Substitutions in a minibinder against a Fur family regulator

The target was a Fur family transcriptional regulator from Sulfolobaceae.

Target sequence: MEVELANILRSHGLKVTPQRLSILRILYKGGHFSGEQIYNELKKSEPSISLSTVYNTLNSLTEAGILNAFEINGITWYEIKRDLHINVYCQDTNQIIDITNIDLKFLYEELEKMGIYTKTLNIVAIAECSKLLRENQIGTS

Starting minibinder: MRRAAFARYARAVVRLAELLAAKVRRSKNPEIEAIRDSIRLYVQVELDPRDLRALDAGGERVVLEAEVDNARGELPRPRRARIRVRRR

The two are predicted to dock like this:
């Protein structure tokens, strides 16, 4: 894993640093994390790390195209960058899930037709996910 | 100028939200079907630096957001875009 993470950093034009590796290690396990969650996790092994260092590192990784950032309920969440998808905050479980089996490329095509250039495009949602959990249990049986 | 530039971006974000709402409403994706009745969708567009100068925003990042609420099985008209300035 460490060699692969270092290669990811280099392939995106970034020097390998302990902070960048530590953050990627957390995010490459999968899932979604707030900056505060990442900060709290890093403090366990790096008690002197500052919140500003964590956010500066997250911003660097996002600008390099390694991470995607989106906002739900006033909180910025981070994930490994992938094709456009829907990030759903489940109000009933307080977790974020991905919906990826949906073609969203038409949104980029519409922006192009309008002559609008964006730095980022995110689709986020807030929902109750109890029916989804039942369907997943059925699908796994 | 500033009002005209903002209106252009607000219309764009609302248009994307309308197209997304139609896609979600028609979707046969089981995950989407499971959440469709409760879903609130948000399209979030971060403006290009060239457009930031046109808006005279002063911040480093401007994110426009449109919301679609389908709480009653109807997809209401998307809300007008809100400007949020996101700072580092």
């Amino acid at each position: 894993m460490e060699v692969e993470l270092a290669n990811i950093l280099r392939s995106h034009g970034l020097k390998v640093t302990p902070q960048r590796l530590s953050i990627l290690r957390i995010l490459y396990k999968g899932g979604h994390f707030s900056g505060e969650q990442i900060y709290n996790e890093l403090k366990k092994s790096e008690p002197s790390i500052s919140l500003s260092t964590v956010y500066n590192t997250l911003n660097s990784l996002t600008e390099a195209g390694i991470l995607n950032a989106f906002e739900i309920n006033g909180i910025t969440w981070y994930e490994i960058k992938r094709d456009l998808h829907i990030n759903v905050y489940c109000q009933d479980t307080n977790q974020i899930i991905d919906i990826t089996n949906i073609d969203l490329k038409f949104l980029y095509e519409e922006l192009e037709k309008m002559g609008i250039y964006t730095k980022t495009l995110n689709i986020v949602a807030i929902a109750e996910c109890s029916k989804l959990l039942r369907e997943n249990q059925i699908g796994t049986s | 100028m500033r009002r005209a530039a903002f209106a252009r971006y607000a219309r764009a974000v609302v248009r994307l939200a309308e197209l997304l709402a139609a896609k979600v409403r028609r979707s046969k994706n089981p995950e989407i079907e499971a959440i469709r009745d409760s879903i609130r969708l948000y399209v979030q567009v971060e403006l290009d630096p060239r457009d930031l100068r046109a808006l005279d925003a002063g911040g480093e990042r401007v994110v426009l957001e449109a919301e679609v609420d389908n709480a009653r099985g109807e997809l209401p008209r998307p809300r007008r875009a809100r400007i949020r300035v996101r700072r580092r």

All structures and binding outcomes here were predicted by computation, and none was measured.

The first mutant of the binder, Ile39→Arg with Val45→Leu, was predicted to be neutral for binding. Loop residue Ile39 had rested on the target's Ala125 and Ala127, where arginine found no lasting partner. In the binder's first strand, the longer Leu45 kept target Thr118 and also reached Leu111. A hydrophobic gain may have offset a hydrophobic loss. The starting design remained the running best.

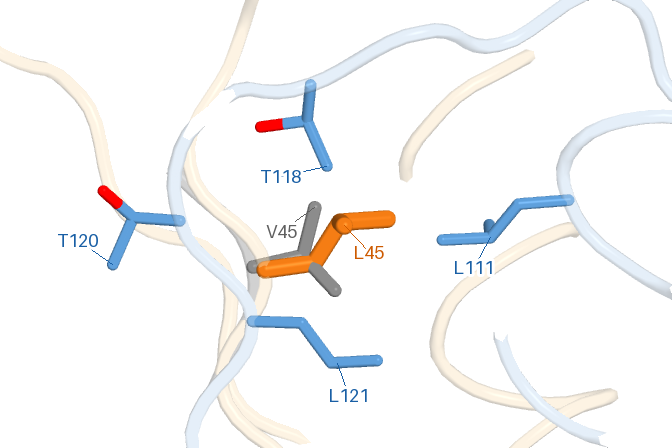
Val45→Leu near target Leu111, Thr118, Thr120 and Leu121, with the old side chain gray, the new one orange and target residues blue. Only one of the repeated predictions is pictured each time, with dashes for its possible hydrogen bonds; some don't hold up in repeat predictions, and the text doesn't count them.

Next came Val43→Arg with Glu46→Phe, both in the first strand. Predicted verdict: an impaired binder. Arg43 made a backbone hydrogen bond to target Val124 but gave up valine's packing against Ile123. Phe46 reached target Leu111 and Leu121, at the cost of glutamate's backbone pairing with Lys119 and Thr120 and its hydrogen bond to the Thr120 side chain. The new packing probably could not make up for a loosened strand, though neither substitution could be blamed alone. Both were dropped.

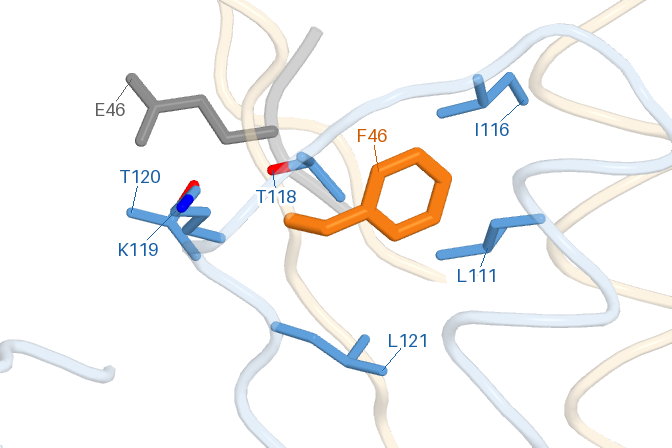
Glu46→Phe among target Leu111, Ile116 and Thr118 through Leu121.

With Tyr9→Gln, Leu16→Val, Ile32→Gln and Arg84→Lys, predicted affinity stayed level with the running best. In the first helix, Gln9 still lay against target Ile116, and the shorter Val16 held Leu107 and Leu111 but lost Glu110. In the second helix, Gln32 kept target Ile99 and Ile102 and added a hydrogen bond to the Asn101 backbone. Lys84, in the third strand, preserved the salt bridge to target Glu71. Each replacement seemed to do most of its predecessor's job, and none was kept.

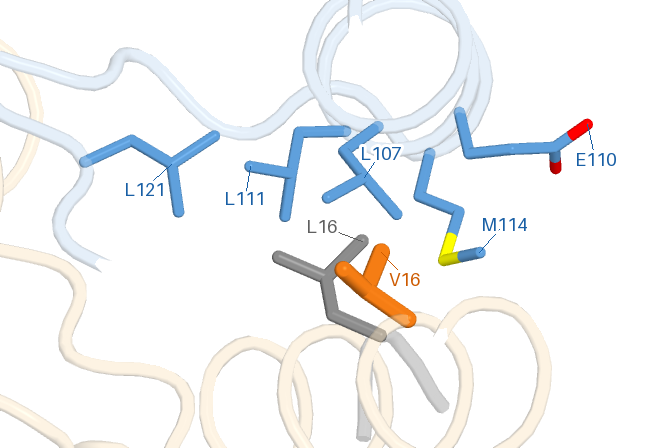
Leu16→Val facing target Leu107, Glu110, Leu111 and Met114.

For Ile35→Leu with Leu41→Val, binding was expected to be on par with the running best, which stayed in place. In the second helix, Leu35 retained target Ala127 and Cys129 and traded Val88 for Leu132, one hydrophobic partner for another. Strand position 41 only grazed the target's Ile123 to Ala125 with either side chain, so shortening it probably sacrificed little.

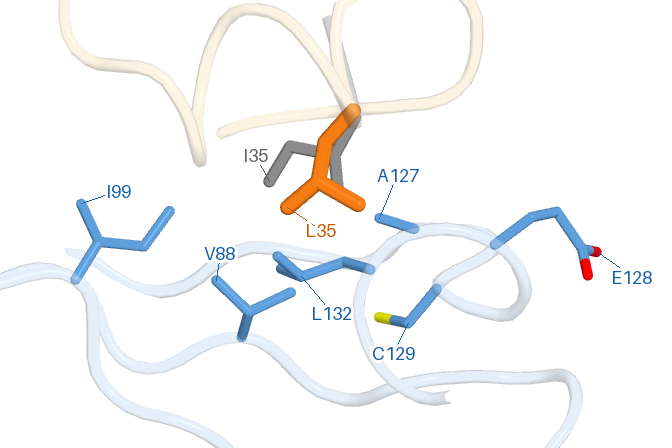
Ile35→Leu beside target Val88, Ala127, Cys129 and Leu132.

Benchmarked against the running best, the mutant carrying Ile35→Phe, Arg40→Trp, Val43→Leu and Glu46→Met ranked lower for predicted binding and was discarded. Phe35 spread onto target Ile97, Ile99 and Leu132 while leaving Cys129, and Trp40 kept the backbone bond to target Ile126. Leu43 shifted from target Ile123 to Leu121. Met46 preserved the backbone pairing but lost the hydrogen bond to the target's Thr120 side chain. Binder positions 43 and 46 had also changed together in the earlier impaired mutant, which cast suspicion on the pair without separating them.

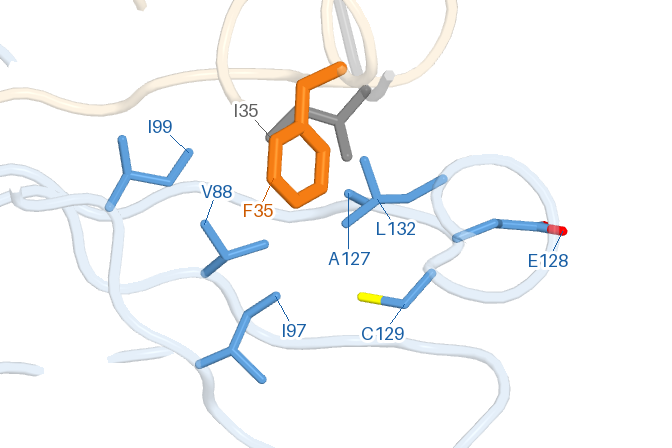
Ile35→Phe among target Val88, Ile97, Ile99, Ala127 and Leu132.

The combination of Leu19→Thr, Asp37→Asn, Asp48→Glu and Arg88→Met was computed to be neutral for binding and was not retained. In the first helix, Thr19 kept target Phe106 but lost Glu110. Loop residue Asp48 had made only marginal contact, whereas Glu48 paired with the target's Tyr117 backbone and lay along Tyr117 to Lys119. Binder positions 37 and 88 had little or no contact before or after. The added loop contacts brought no net predicted gain in this company.

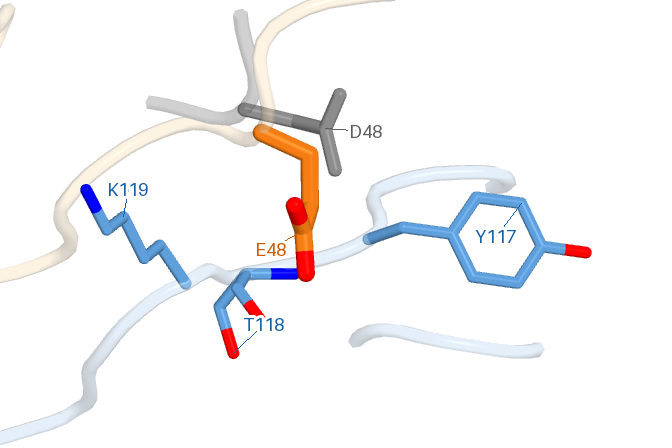
Asp48→Glu alongside target Tyr117, Thr118 and Lys119.

The following entry was Glu31→Asp with Tyr42→Trp. Modelled verdict: an equivalent binder. Asp31, in the second helix, stayed against target Ile99 and Leu132 and gained a hydrogen bond to Asn101. Trp42 kept the strand pairing with target Val124, and its larger ring covered Ala125 as well as Val124 and Ile126. Binder Val43 came off target Ile123, perhaps cancelling these gains. The running best was unchanged.

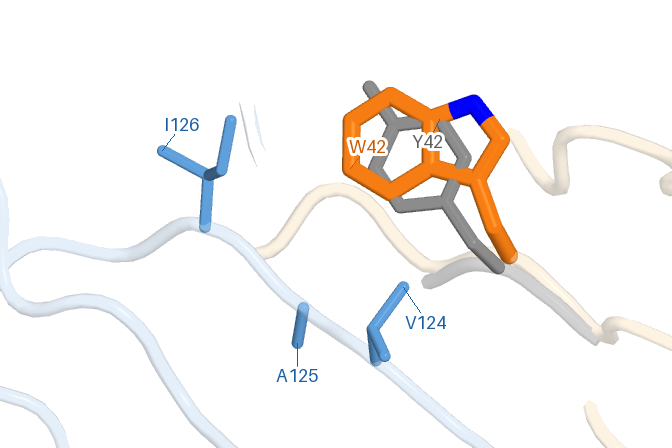
Tyr42→Trp over target Val124, Ala125 and Ile126.

For Lys23→Phe, Asp37→Glu, Ser38→Phe and Arg40→Thr, computed affinity held level, and the set was left behind. In the first helix, Phe23 added target Leu104 to lysine's partners, Ile102 and Phe106. At the end of the second helix, Phe38 still touched target Glu128 but had no hydroxyl to bond to its backbone, and Glu37 stayed out of contact. Thr40 kept the bond to target Ile126, as suits an interaction made through the main chain.

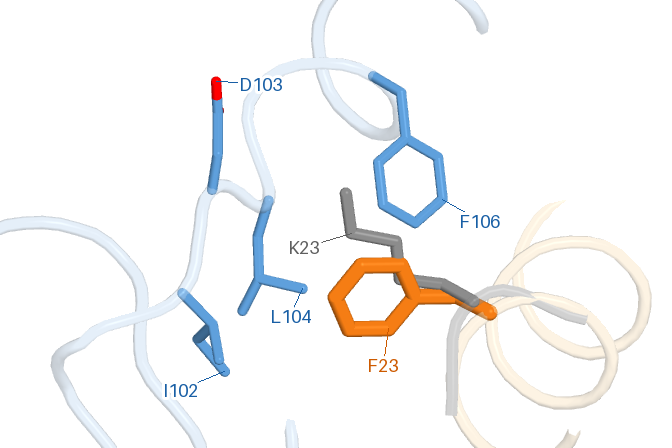
Lys23→Phe near target Ile102, Asp103, Leu104 and Phe106.

With Lys23→Val and Tyr42→Trp, binding was expected to match the running best's. Val23 touched target Ile102 and Phe106 just as lysine had, suggesting that the nonpolar part of this side chain mattered more than its charge. Trp42 again added target Ala125, and binder Val43 again lost target Ile123, so the bigger ring may have displaced its neighbor. Neither substitution was carried forward.

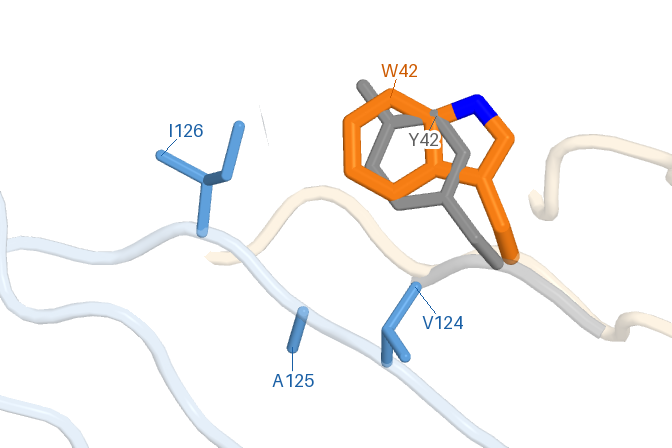
Tyr42→Trp with the target segment from Val124 to Ile126.

Set against the running best, Ile39→Phe with Arg84→Tyr ranked equally for predicted binding and was set aside. Despite its size, Phe39 only skimmed target Ile126 and Ala127, losing isoleucine's closer packing. Uncharged Tyr84 could not keep the salt bridge to target Glu71. Either those contacts were dispensable, or new ones from binder Asp48, Arg50 and Asp51 to target Tyr117 compensated.

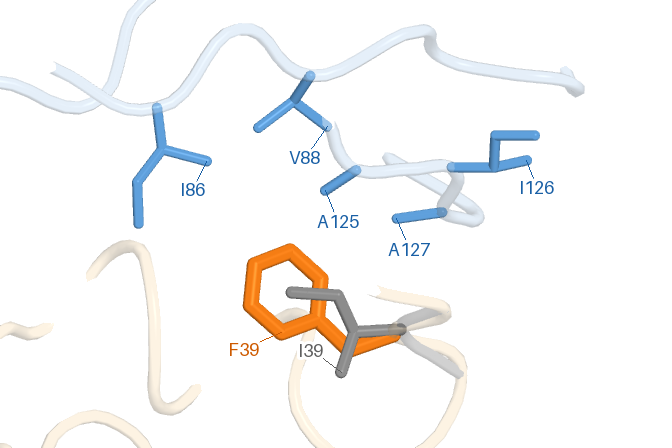
Ile39→Phe near target Ile86, Val88 and Ala125 through Ala127.

Leu41→Ile with Val45→Leu was neutral for modelled binding, leaving the running best as it was. Ile41, like leucine, made only glancing contact with target Ile123 to Ala125. Leu45 once more added target Leu111 to Thr118, while binder Glu46 lost its packing against target Lys119. The extra reach at position 45 appeared to be worth little overall.

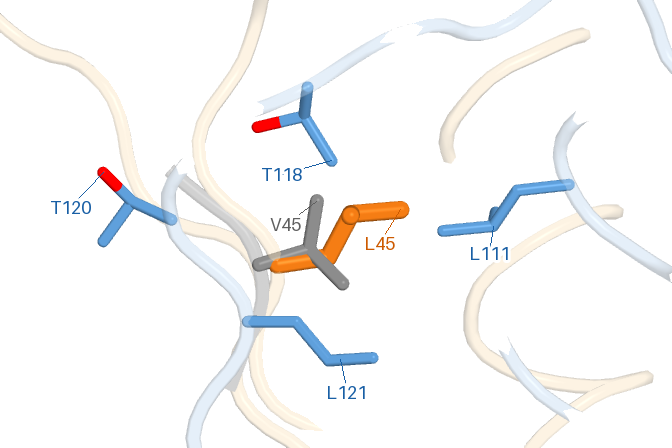
Val45→Leu beside target Leu111, Thr118, Thr120 and Leu121.

Next was Leu20→Met with Ile35→Phe. Predicted verdict: an equivalent binder, which was not adopted. In the first helix, flexible Met20 kept target Leu107 and Ile123 and extended to Leu104. Phe35 held target Ala127 and exchanged Val88 and Cys129 for Ile99 and Leu132. This hydrophobic patch apparently had room for a ring, making Phe35 a less likely cause of the earlier decline in which it took part.

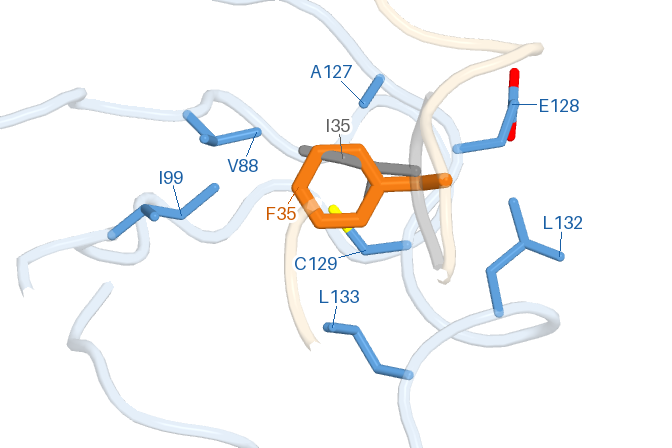
Ile35→Phe with target Val88, Ile99, Ala127, Cys129 and Leu132.

For Arg11→Leu with Leu41→Lys, predicted affinity fell relative to the running best, and both were rejected. Position 11, in the first helix, had no stable target contact in either form. Lys41 brushed target Val124 and Ala125 but no longer approached Ile86 or Ile123. Elsewhere, binder Glu46 lost its hydrogen bond to the target's Thr120 side chain, and binder Glu65 came near the like charge of target Glu71. Since valine and isoleucine had been tolerated at 41, placing a charge in these nonpolar surroundings was a plausible cause, although the direct contacts explained little and Leu11 could not be excluded.

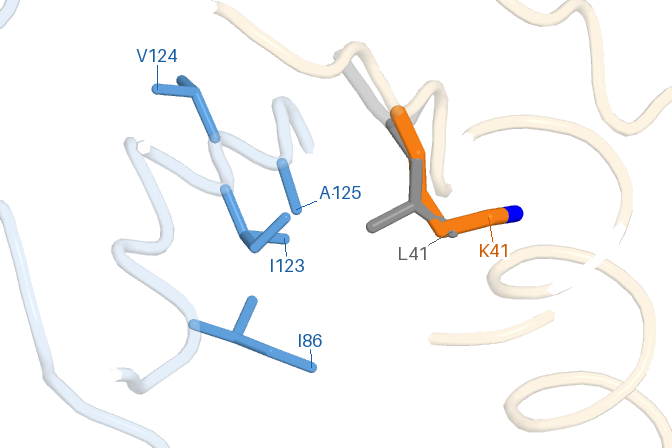
Leu41→Lys near target Ile86, Ile123, Val124 and Ala125.

The mutant with Ala12→Gly, Leu16→His, Arg40→Val and Gln44→Ser was expected to bind about as well as the running best and did not replace it. In the first helix, Gly12 largely surrendered alanine's contact with target Met114. His16 kept leucine's partners and added hydrogen bonds to the target's Leu107 and Leu111 backbone. Ser44 lost glutamine's reach to target Glu71 and Val124. However, Val40 and Ser44 still paired with target Ile126 and Asn122, respectively, which may explain why the strand tolerated smaller side chains.

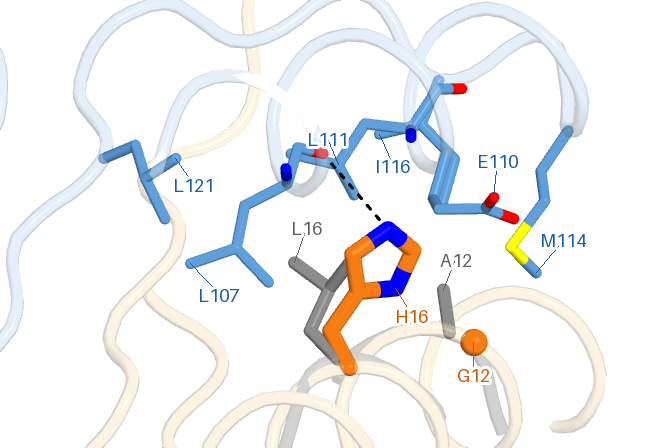
Leu16→His and Ala12→Gly facing target Leu107, Glu110, Leu111, Met114 and Ile116.

Compared with the running best, Ile35→Leu with Asp48→Ser ranked higher for predicted binding, and this mutant became the new running best. Leu35 again traded target Val88 for Leu132, while Ser48, like aspartate, sat at the fringe of target Tyr117 and Lys119. Binder Leu41 settled against target Ile86. Leu35 had been neutral alongside Val41, so the difference could have come from Ser48, from retaining the longer Leu41, or from the combination. The contacts did not settle the question.

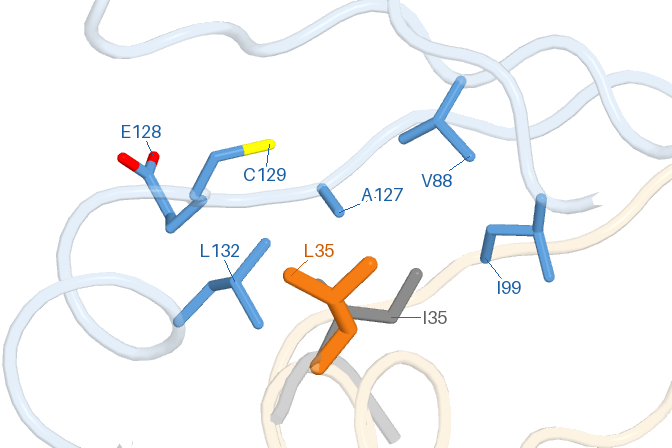
Ile35→Leu among target Val88, Ile99, Ala127, Cys129 and Leu132.

On that background, Ala12→Gly, Ile39→Met, Asp51→Ser and Ala54→Glu were together predicted to be favorable for binding, and all were carried forward. In the third helix, Asp51 had lacked a stable partner, whereas Ser51 lay against target Tyr117 and hydrogen-bonded to its backbone. Glu54 came just within reach of target Gly115 and Tyr117. Met39 kept target Ala125 but lost Ala127, and Gly12 loosened its contact with target Met114. Elsewhere, binder Lys23 bonded to the target's Asp103 backbone and binder Ile32 regained target Ile102, while binder Arg15 lost its salt bridge to target Glu110. A small, uncharged serine may have let the third helix approach the target's loop, but no substitution was tested alone.

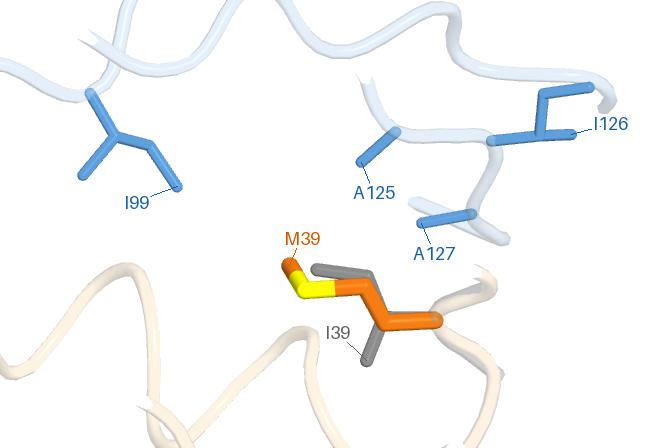
Ile39→Met beside target Ile99, Ala125, Ile126 and Ala127.

The next entry was Tyr42→Ile with Gln44→Arg. Computed verdict: a binder equivalent to the running best, so neither was kept. Ile42 lost the ring's packing over target Val124 and Ile126, though binder Arg40 now leaned on Ile126. Arg44 kept the hydrogen bond to the target's Glu71 backbone and moved its packing from Val124 to Glu71. Main-chain pairing survived at both positions, which probably cushioned the changes.

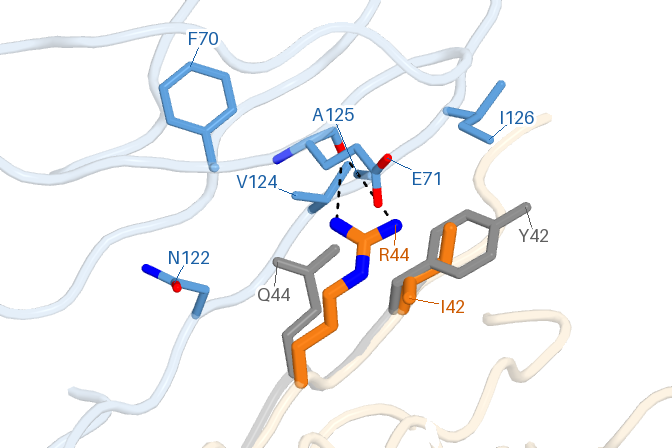
Gln44→Arg and Tyr42→Ile near target Phe70, Glu71, Asn122, Val124 and Ile126.

The best design overall carried Ala12→Gly, Ile35→Leu, Ile39→Met, Asp48→Ser, Asp51→Ser and Ala54→Glu. It was predicted to bind better than the starting design, and its interface was modelled with confidence.

Final sequence: MRRAAFARYARGVVRLAELLAAKVRRSKNPEIEALRDSMRLYVQVELSPRSLRELDAGGERVVLEAEVDNARGELPRPRRARIRVRRR

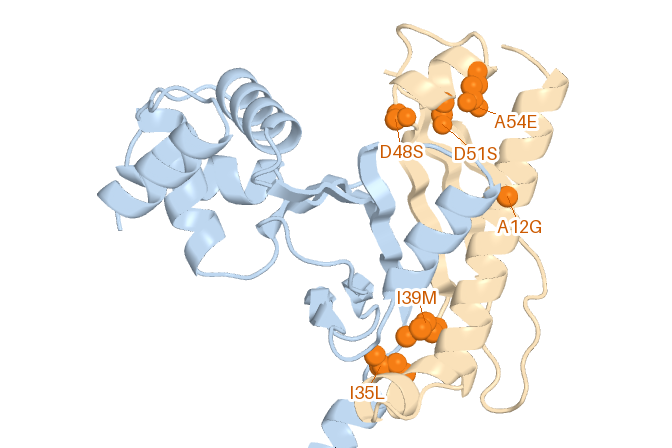
The whole final complex, with the target pale blue, the binder pale orange and side chains that differ from the start as orange spheres.

Overall, the predictions favored a binder that laid a strand along the target's Lys119 to Ile126, pairing through the backbone at binder positions 40, 42, 44 and 46. The first three accepted varied side chains. Binder Val43, against target Ile123, and Glu46, bonded to target Thr120 and Lys119, were safest left alone, and position 41 suited an aliphatic residue.

Around that strand, the predictions favored covering the target's hydrophobic surface. Binder Leu16 and Leu20 together covered target Leu107, Leu111 and Ile123, binder Ile32 met target Ile99 and Ile102, and binder Leu35 sat among target Val88, Ala127, Cys129 and Leu132. Polar replacements at 16 and 32 were tolerated where they preserved the packing. Both improving steps included a change from aspartate to serine near target Tyr117, and in the final model binder Ser48, Arg50 and Ser51 all engaged that residue. Small, uncharged polar side chains at 48 and 51 were therefore a reasonable, though unisolated, preference.

The changes to avoid, as far as these mixed mutants showed, were replacing binder Val43 and Glu46 together and putting lysine at 41. The salt bridges to target Glu71 and Glu110 appeared dispensable, and mutants with larger aromatic side chains brought no predicted gain, even when they added contacts.